The target is an HNH domain-containing protein from Clostridium, possibly a single domain of it. Its site combines helical faces bearing R50, K58, E59, K62 and R113 with a strand running from V77 to H81.

Target sequence: MDNIILFNEIDDIRVTNRKGVAYPQVIVDGYGEIPFPDGPYVPNNSARLRPKFTARYKELFKEWWISQGRPWPEGNVNIHHIKPLSKGGDNSFENLIPLVQPDEHQPFTNWWRSYP

Starting minibinder, 93 residues: QDIADFAGDDPAAFADRLERVFRRLADRGAASDTQDSVTTFNPEYALNDLRGILQDFRRDGDRRAFDDNFYDFADSQGLTERFLDTLKAELRQ

A model of the two together, with the target as the first chain:
């Protein structure tokens, strides 16, 4: 018996939000599947201050993303925070991922609004 | 300074006003500097997300949750500080 069966069992216990929806499964070219971020999730003052997520910073993120061998998506692109700023996330490039509206990005927006 | 500070005692009235002002500004922004150069702003998608946030605020009046969700929404839609400042100025009327 191989470990693949065990991973399928783990996938059956995916985190659900208050509406019973499982965390979205989105796979991004050159990156992989978007992970569910680790806790703890704290109300944070850094999200409310938002001091560094400027247009210039987003340009630097795009350059970095491409430098990692990842294509910039075509279409209507938004930059998603894997861990939301309101939940204790930050603007580090490792917490950012370009997603296409509406199909890739909106499921996360909807999911986090009802979580926890 | 926070957007929920403009709500006063009436979450539903505020939600209606914010949606109205946001739609007006978003409609103007099709050829404006309301978004950064890296992300794409689509008024229809933005309004759909905003309406969900406003529906929750109408129901519970939770200012903290509203501000958290609104500013996460603003970041996700690529709204500039100029856009947000204009929005706040319109809400001060």
């Amino acid at each position: 018996m191989d470990n693949i069966i065990l991973f399928n069992e783990i996938d059956d216990i995916r985190v659900t939000n208050r509406k019973g929806v499982a965390y979205p499964q989105v796979i991004v070219d050159g990156y992989g599947e978007i992970p569910f971020p680790d806790g703890p999730y704290v109300p944070n003052n850094s999200a409310r201050l938002r001091p560094k997520f400027t247009a210039r910073y987003k340009e630097l993120f795009k350059e970095w993303w491409i430098s990692q061998g990842r294509p910039w998506p075509e279409g209507n692109v938004n930059i998603h925070h894997i861990k939301p700023l309101s939940k204790g996330g930050d603007n580090s490039f490792e917490n950012l991922i370009p997603l296409v509206q509406p199909d890739e990005h909106q499921p996360f927006t909807n999911w986090w609004r009802s979580y926890p | 300074q926070d957007i929920a500070d403009f709500a006063g005692d009436d979450p539903a009235a505020f939600a209606d006003r914010l949606e109205r002002v946001f739609r007006r500004l978003a409609d103007r922004g099709a050829a404006s500097d309301t978004q950064d150069s890296v992300t794409t702003f689509n008024p229809e998608y933005a309004l759909n997300d905003l309406r969900g946030i406003l529906q929750d605020f109408r129901r519970d009046g939770d200012r903290r949750a509203f501000d958290d969700n609104f500013y996460d929404f603003a970041d996700s839609q690529g709204l500039t500080e100029r856009f947000l400042d204009t929005l706040k100025a319109e809400l001060r009327q």

The binder lays a loop across target K58 and V77, with helices 3 and 4 covering much of the remaining site. All structures and outcomes here are computed, and none comes from an assay. Each mutant is built on and compared with the template, the best design so far. Residues belong to the binder unless marked as the target's.

## Mutant 1

Under D68Y+S76R, the interface is predicted to become much weaker. In the template, helix 4 rests D68 against target S86 and hydrogen-bonds the S76 backbone to target N78. The mutant has no reliable pose, so crowding by either larger side chain is only a guess.

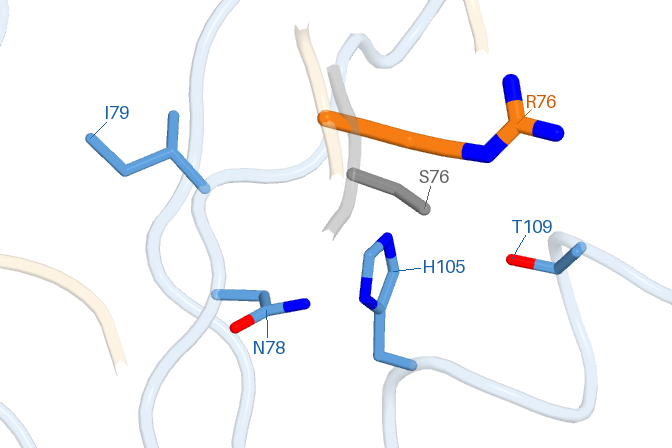
S76R near target N78, I79 and H105, with the old side chain gray, the new one orange and target residues blue. Here and below, any dashes link polar atoms that lie close in one sampled model; only those that persist from model to model count as bonds in the text.

## Mutant 2

As far as predicted binding goes, D36H+D72A is highly detrimental. Loop residue 36 loses its salt bridge to target K58. On helix 4, alanine cannot replace the hydrogen bonds from D72 to the side chain and backbone of target S86. Either loss could be responsible.

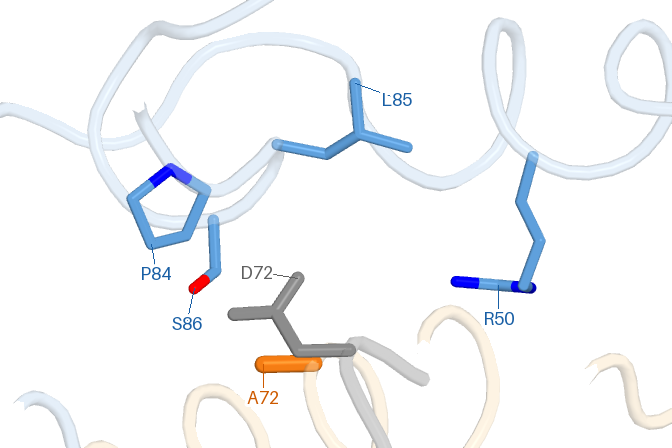
D72A near target P84, L85 and S86.

## Mutant 3

The computed verdict on Q35E+S76D: probably a better binder. D76 keeps the backbone bond to target N78 and adds hydrogen bonds to target H80, H81 and H105, plausible partners for a carboxylate. Loop position 35 makes no lasting contact before or after, though its new charge may matter. This becomes the template.

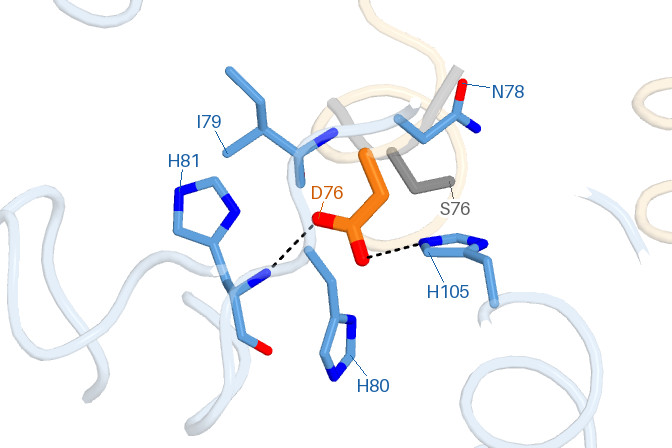
S76D among target N78, H80, H81 and H105.

## Mutant 4

Once S37N+V38N is made, the binder is expected to grip more loosely than the template. S37 trades a hydrogen bond to target E59 for contact with target K58. V38 lies against target K58, E59, K62 and W72, whereas N38 retains only the lysine at 62. A polar amide may suit this largely hydrocarbon niche poorly.

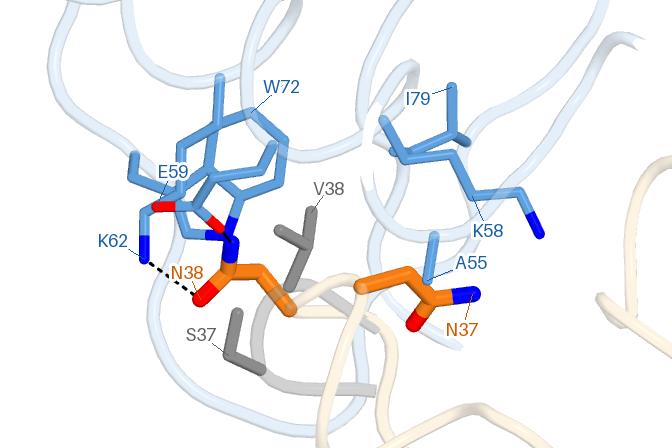
S37N+V38N beside target K58, E59, K62 and W72.

## Mutant 5

Modelling V38N+D56N suggests poorer binding. N38 again sheds most of the valine's packing, although its backbone bond to target W72 survives. On helix 3, neutralizing D56 removes a salt bridge to target R113. The two costs cannot be separated.

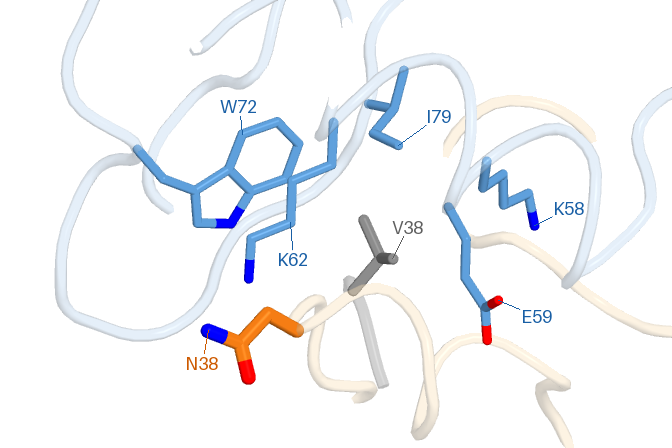
V38N near target K58, K62 and W72.

## Mutant 6

With T34D+V38A installed, the design is predicted to be a superior binder. A38 still touches target K58, K62 and W72, and its backbone now bonds to target E59 as well as W72, perhaps because a methyl group lets the loop settle. Loop position 34 remains without stable contact. Elsewhere, D75 gains a hydrogen bond to target H81. Both mutations enter the template, where the D76 side chain now bonds only to target H105.

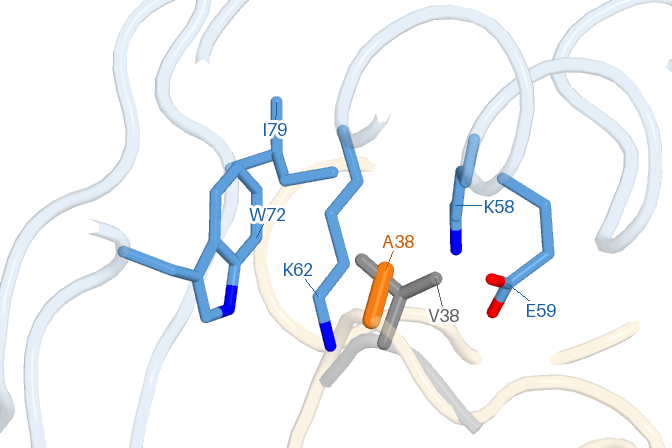
V38A beside target K58, E59, K62 and W72.

## Mutant 7

Under A15S+A31P, the modelled interface is neither stronger nor weaker. Neither position, in helix 2 and the loop respectively, engages the target before or after, which fits the result. The template stays.

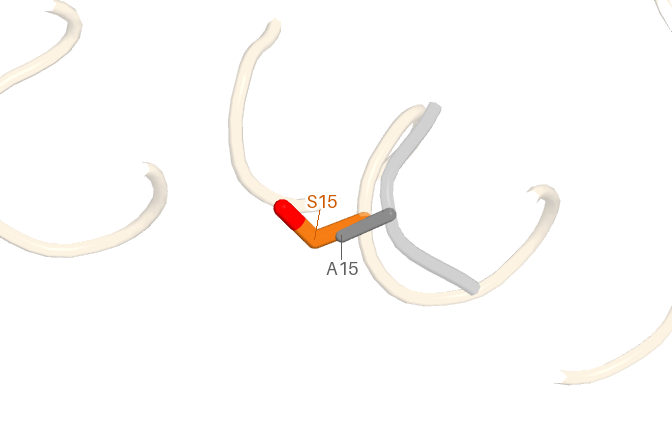
A15S, with no target residue near enough to draw.

## Mutant 8

For predicted binding, A30D+S32R is neutral. Neither original loop residue has a persistent contact. R32 brings positive charge near target K58, while T40 gains hydrogen bonds to target N76 and V77. These effects may cancel or simply be small. The template stays.

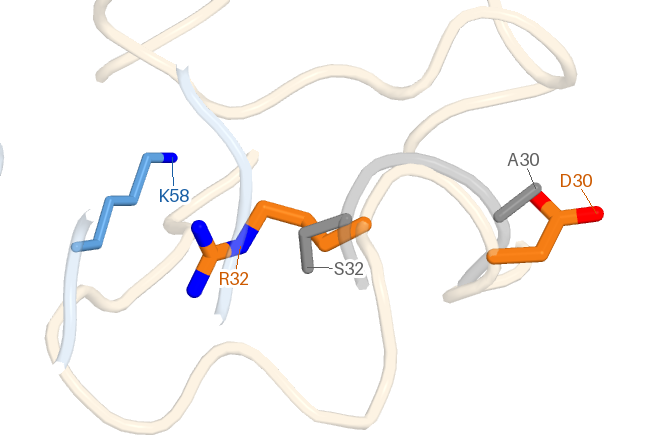
A30D+S32R near target K58.

## Mutant 9

The computed verdict on Y45D+Y71V: probably a far worse binder. In the template, Y45 on helix 3 covers target N76, Q101 and P102, and Y71 on helix 4 leans on target R50. No dependable pose emerges, suggesting that at least one ring supplies surface that its smaller replacement cannot.

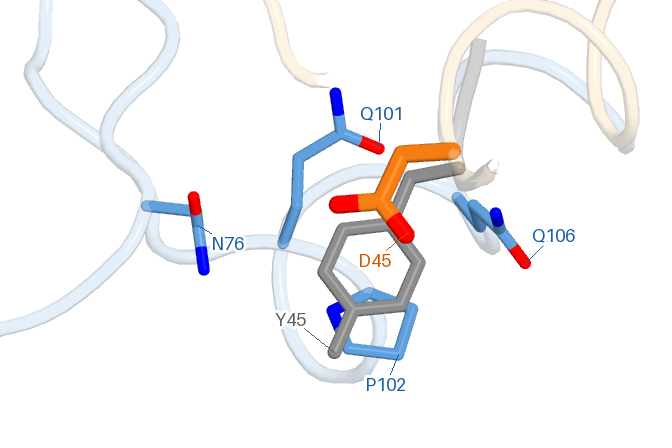
Y45D overlaid on the template's pose, near target N76, Q101 and P102.

## Mutant 10

Once I53Y+E81W is made, the expected grip is looser than the template's. On helix 3, Y53 keeps the contact with target R113 and adds target T109. On helix 5, W81 gives up the glutamate's salt bridge to target R50 and its contact with target P51. The lost charge pair plausibly outweighs the extra packing.

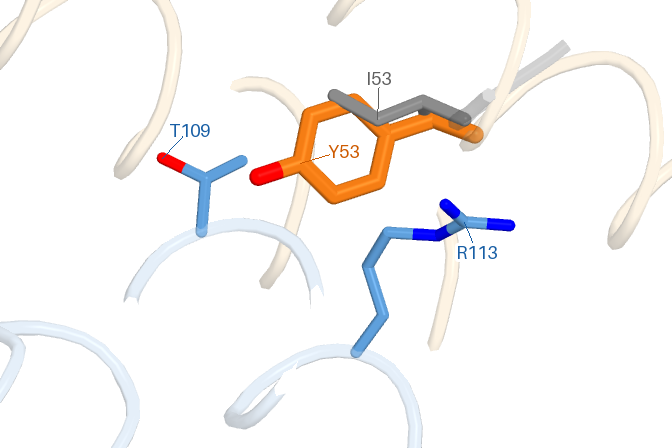
I53Y against target T109 and R113.

## Mutant 11

Modelling S37L+T40N suggests much poorer binding. Leucine loses the serine's hydrogen bonds to target E59. N40 bonds to target N76 but drops the backbone pairing with target V77. The salt bridge from D36 to target K58 and some A38 packing also vanish, as if the whole loop has come unseated.

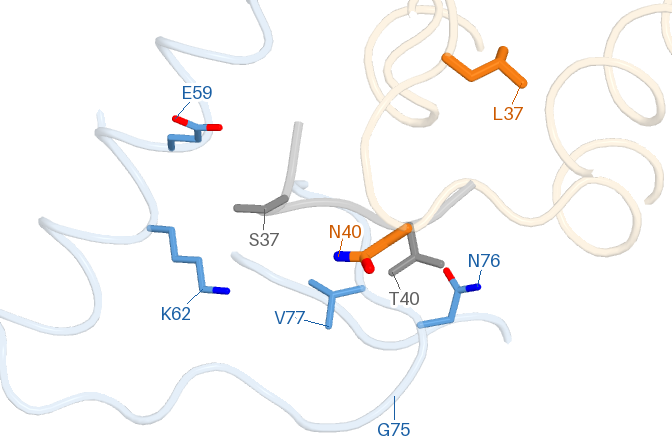
S37L+T40N near target E59, N76 and V77.

## Mutant 12

With D56Y+D76L installed, the model indicates a far inferior binder. The mutations remove the carboxylates that pair with target R113 and H105, putting bulky, uncharged groups at polar spots. The pose is too uncertain to show what either does instead.

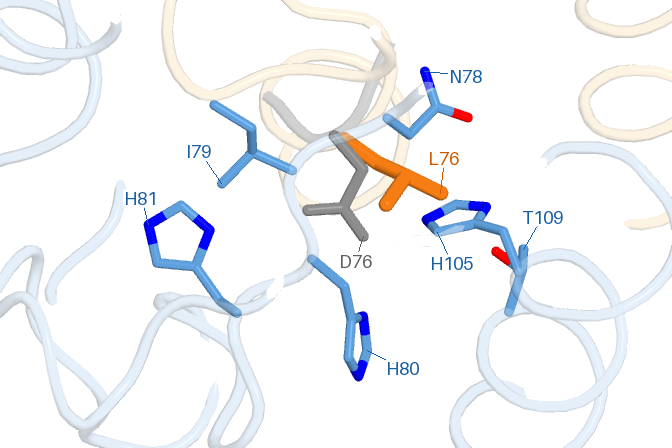
D76L overlaid on the template's pose, near target H80, H81 and H105.

## Mutant 13

Under D75N+D76Q, the interface is predicted to weaken. N75 lies against target L85, abandoning target R50, F53 and the hydrogen bond to H81. Q76 still touches target H105 but bonds neither to it nor to target N78. Amides appear to be poor substitutes for this acidic pair on helix 4.

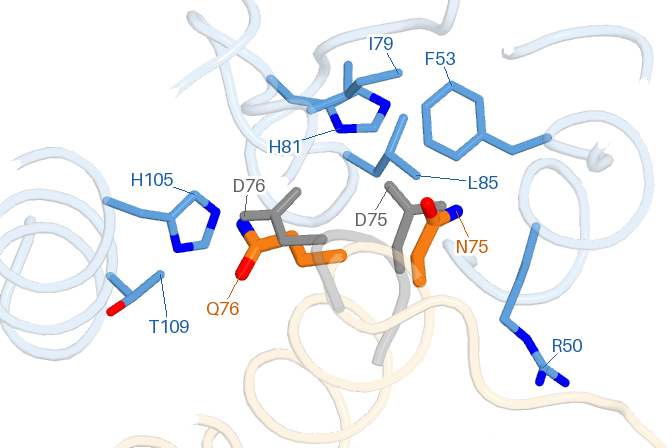
D75N+D76Q near target R50, H81, L85 and H105.

## Mutant 14

For computed binding, D49S+N69W is strongly detrimental. On helix 3, D49 hydrogen-bonds to target Q106 and contacts target T109, while the shorter serine only grazes the glutamine. On helix 4, W69 keeps contact with target R113 and adds a bond to its backbone. That may fail to repay the loss, or the indole may itself fit badly.

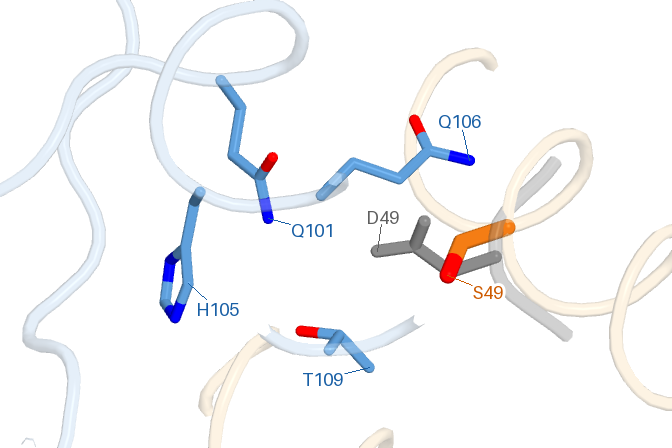
D49S near target Q106 and T109.

## Mutant 15

The computed verdict on D33I+L84Y: probably a much worse binder. Loop residue 33 leaves target A55. On helix 5, Y84 scarcely reaches target R50, where leucine packed, and the neighboring E81 loses its salt bridge to that arginine. Disturbance there is a plausible cause, as is the loss of negative charge from the loop.

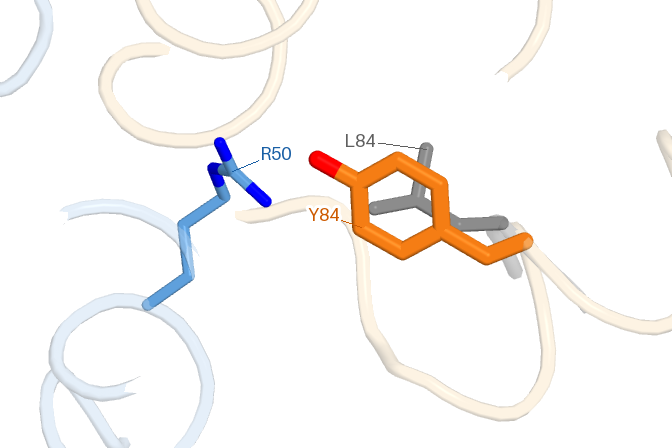
L84Y beside target R50.

## Mutant 16

Once A38V+D76S is made, the predicted grip about matches the template's, which stays. V38 regains packing against target E59 but lacks the alanine's backbone bonds. S76 keeps the bond to target N78 and loses target H105. Reverting both positions costs little, so the retained T34D and Q35E may account for much of the earlier gains. Direct contacts do not explain this, but long-range attraction to the basic site could.

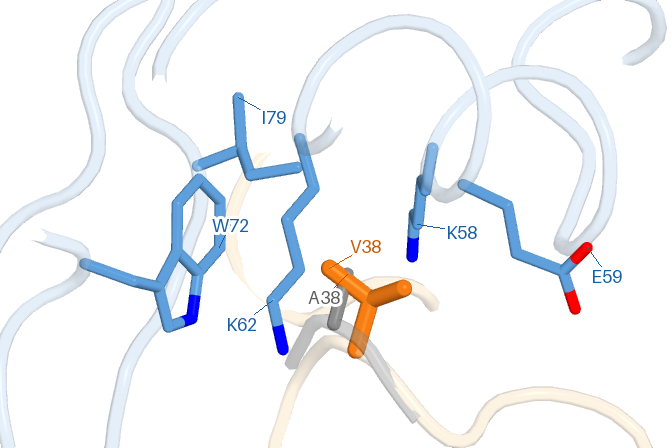
A38V near target K58, E59, K62 and W72.

## The resulting design

The best design is mutant 6, carrying T34D+Q35E+V38A+S76D. It is predicted to bind far better than the start, with a confidently modelled interface.

Final sequence: QDIADFAGDDPAAFADRLERVFRRLADRGAASDDEDSATTFNPEYALNDLRGILQDFRRDGDRRAFDDNFYDFADDQGLTERFLDTLKAELRQ

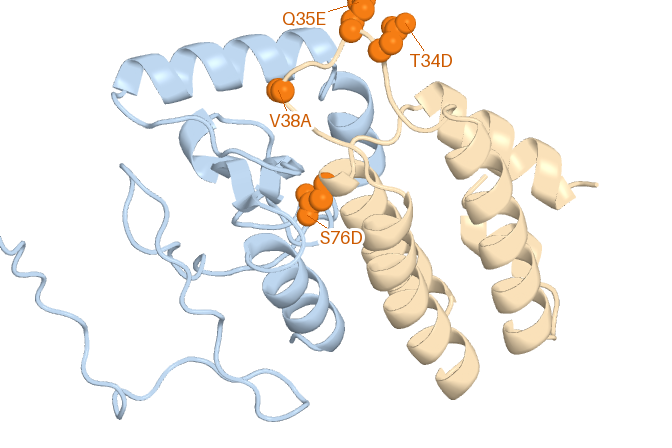
The final complex, with the target pale blue, the binder pale orange and side chains that differ from the start as orange spheres.

## What the target wants

Mutations come in pairs, so single-position preferences are inferences. The predictions favor an acidic binder, with D36 facing target K58, D56 facing target R113 and E81 facing target R50, plus further negative charge at 34 and 35. They also favor aspartates at 49, 72 and 75, hydrogen-bonding to target Q106, S86 and H81 respectively. Position 76 accepts aspartate or serine, while every mutant with a larger residue there fares worse.

In the loop, the models prefer S37 against target E59, a small nonpolar alanine or valine at 38, and T40 pairing backbones with target V77. Y45, Y71 and L84 supply packing worth preserving. The changes to avoid are neutralizing the contacting acids, placing asparagine at 38, shrinking the two tyrosines together and adding bulk at 81 or 84 near target R50.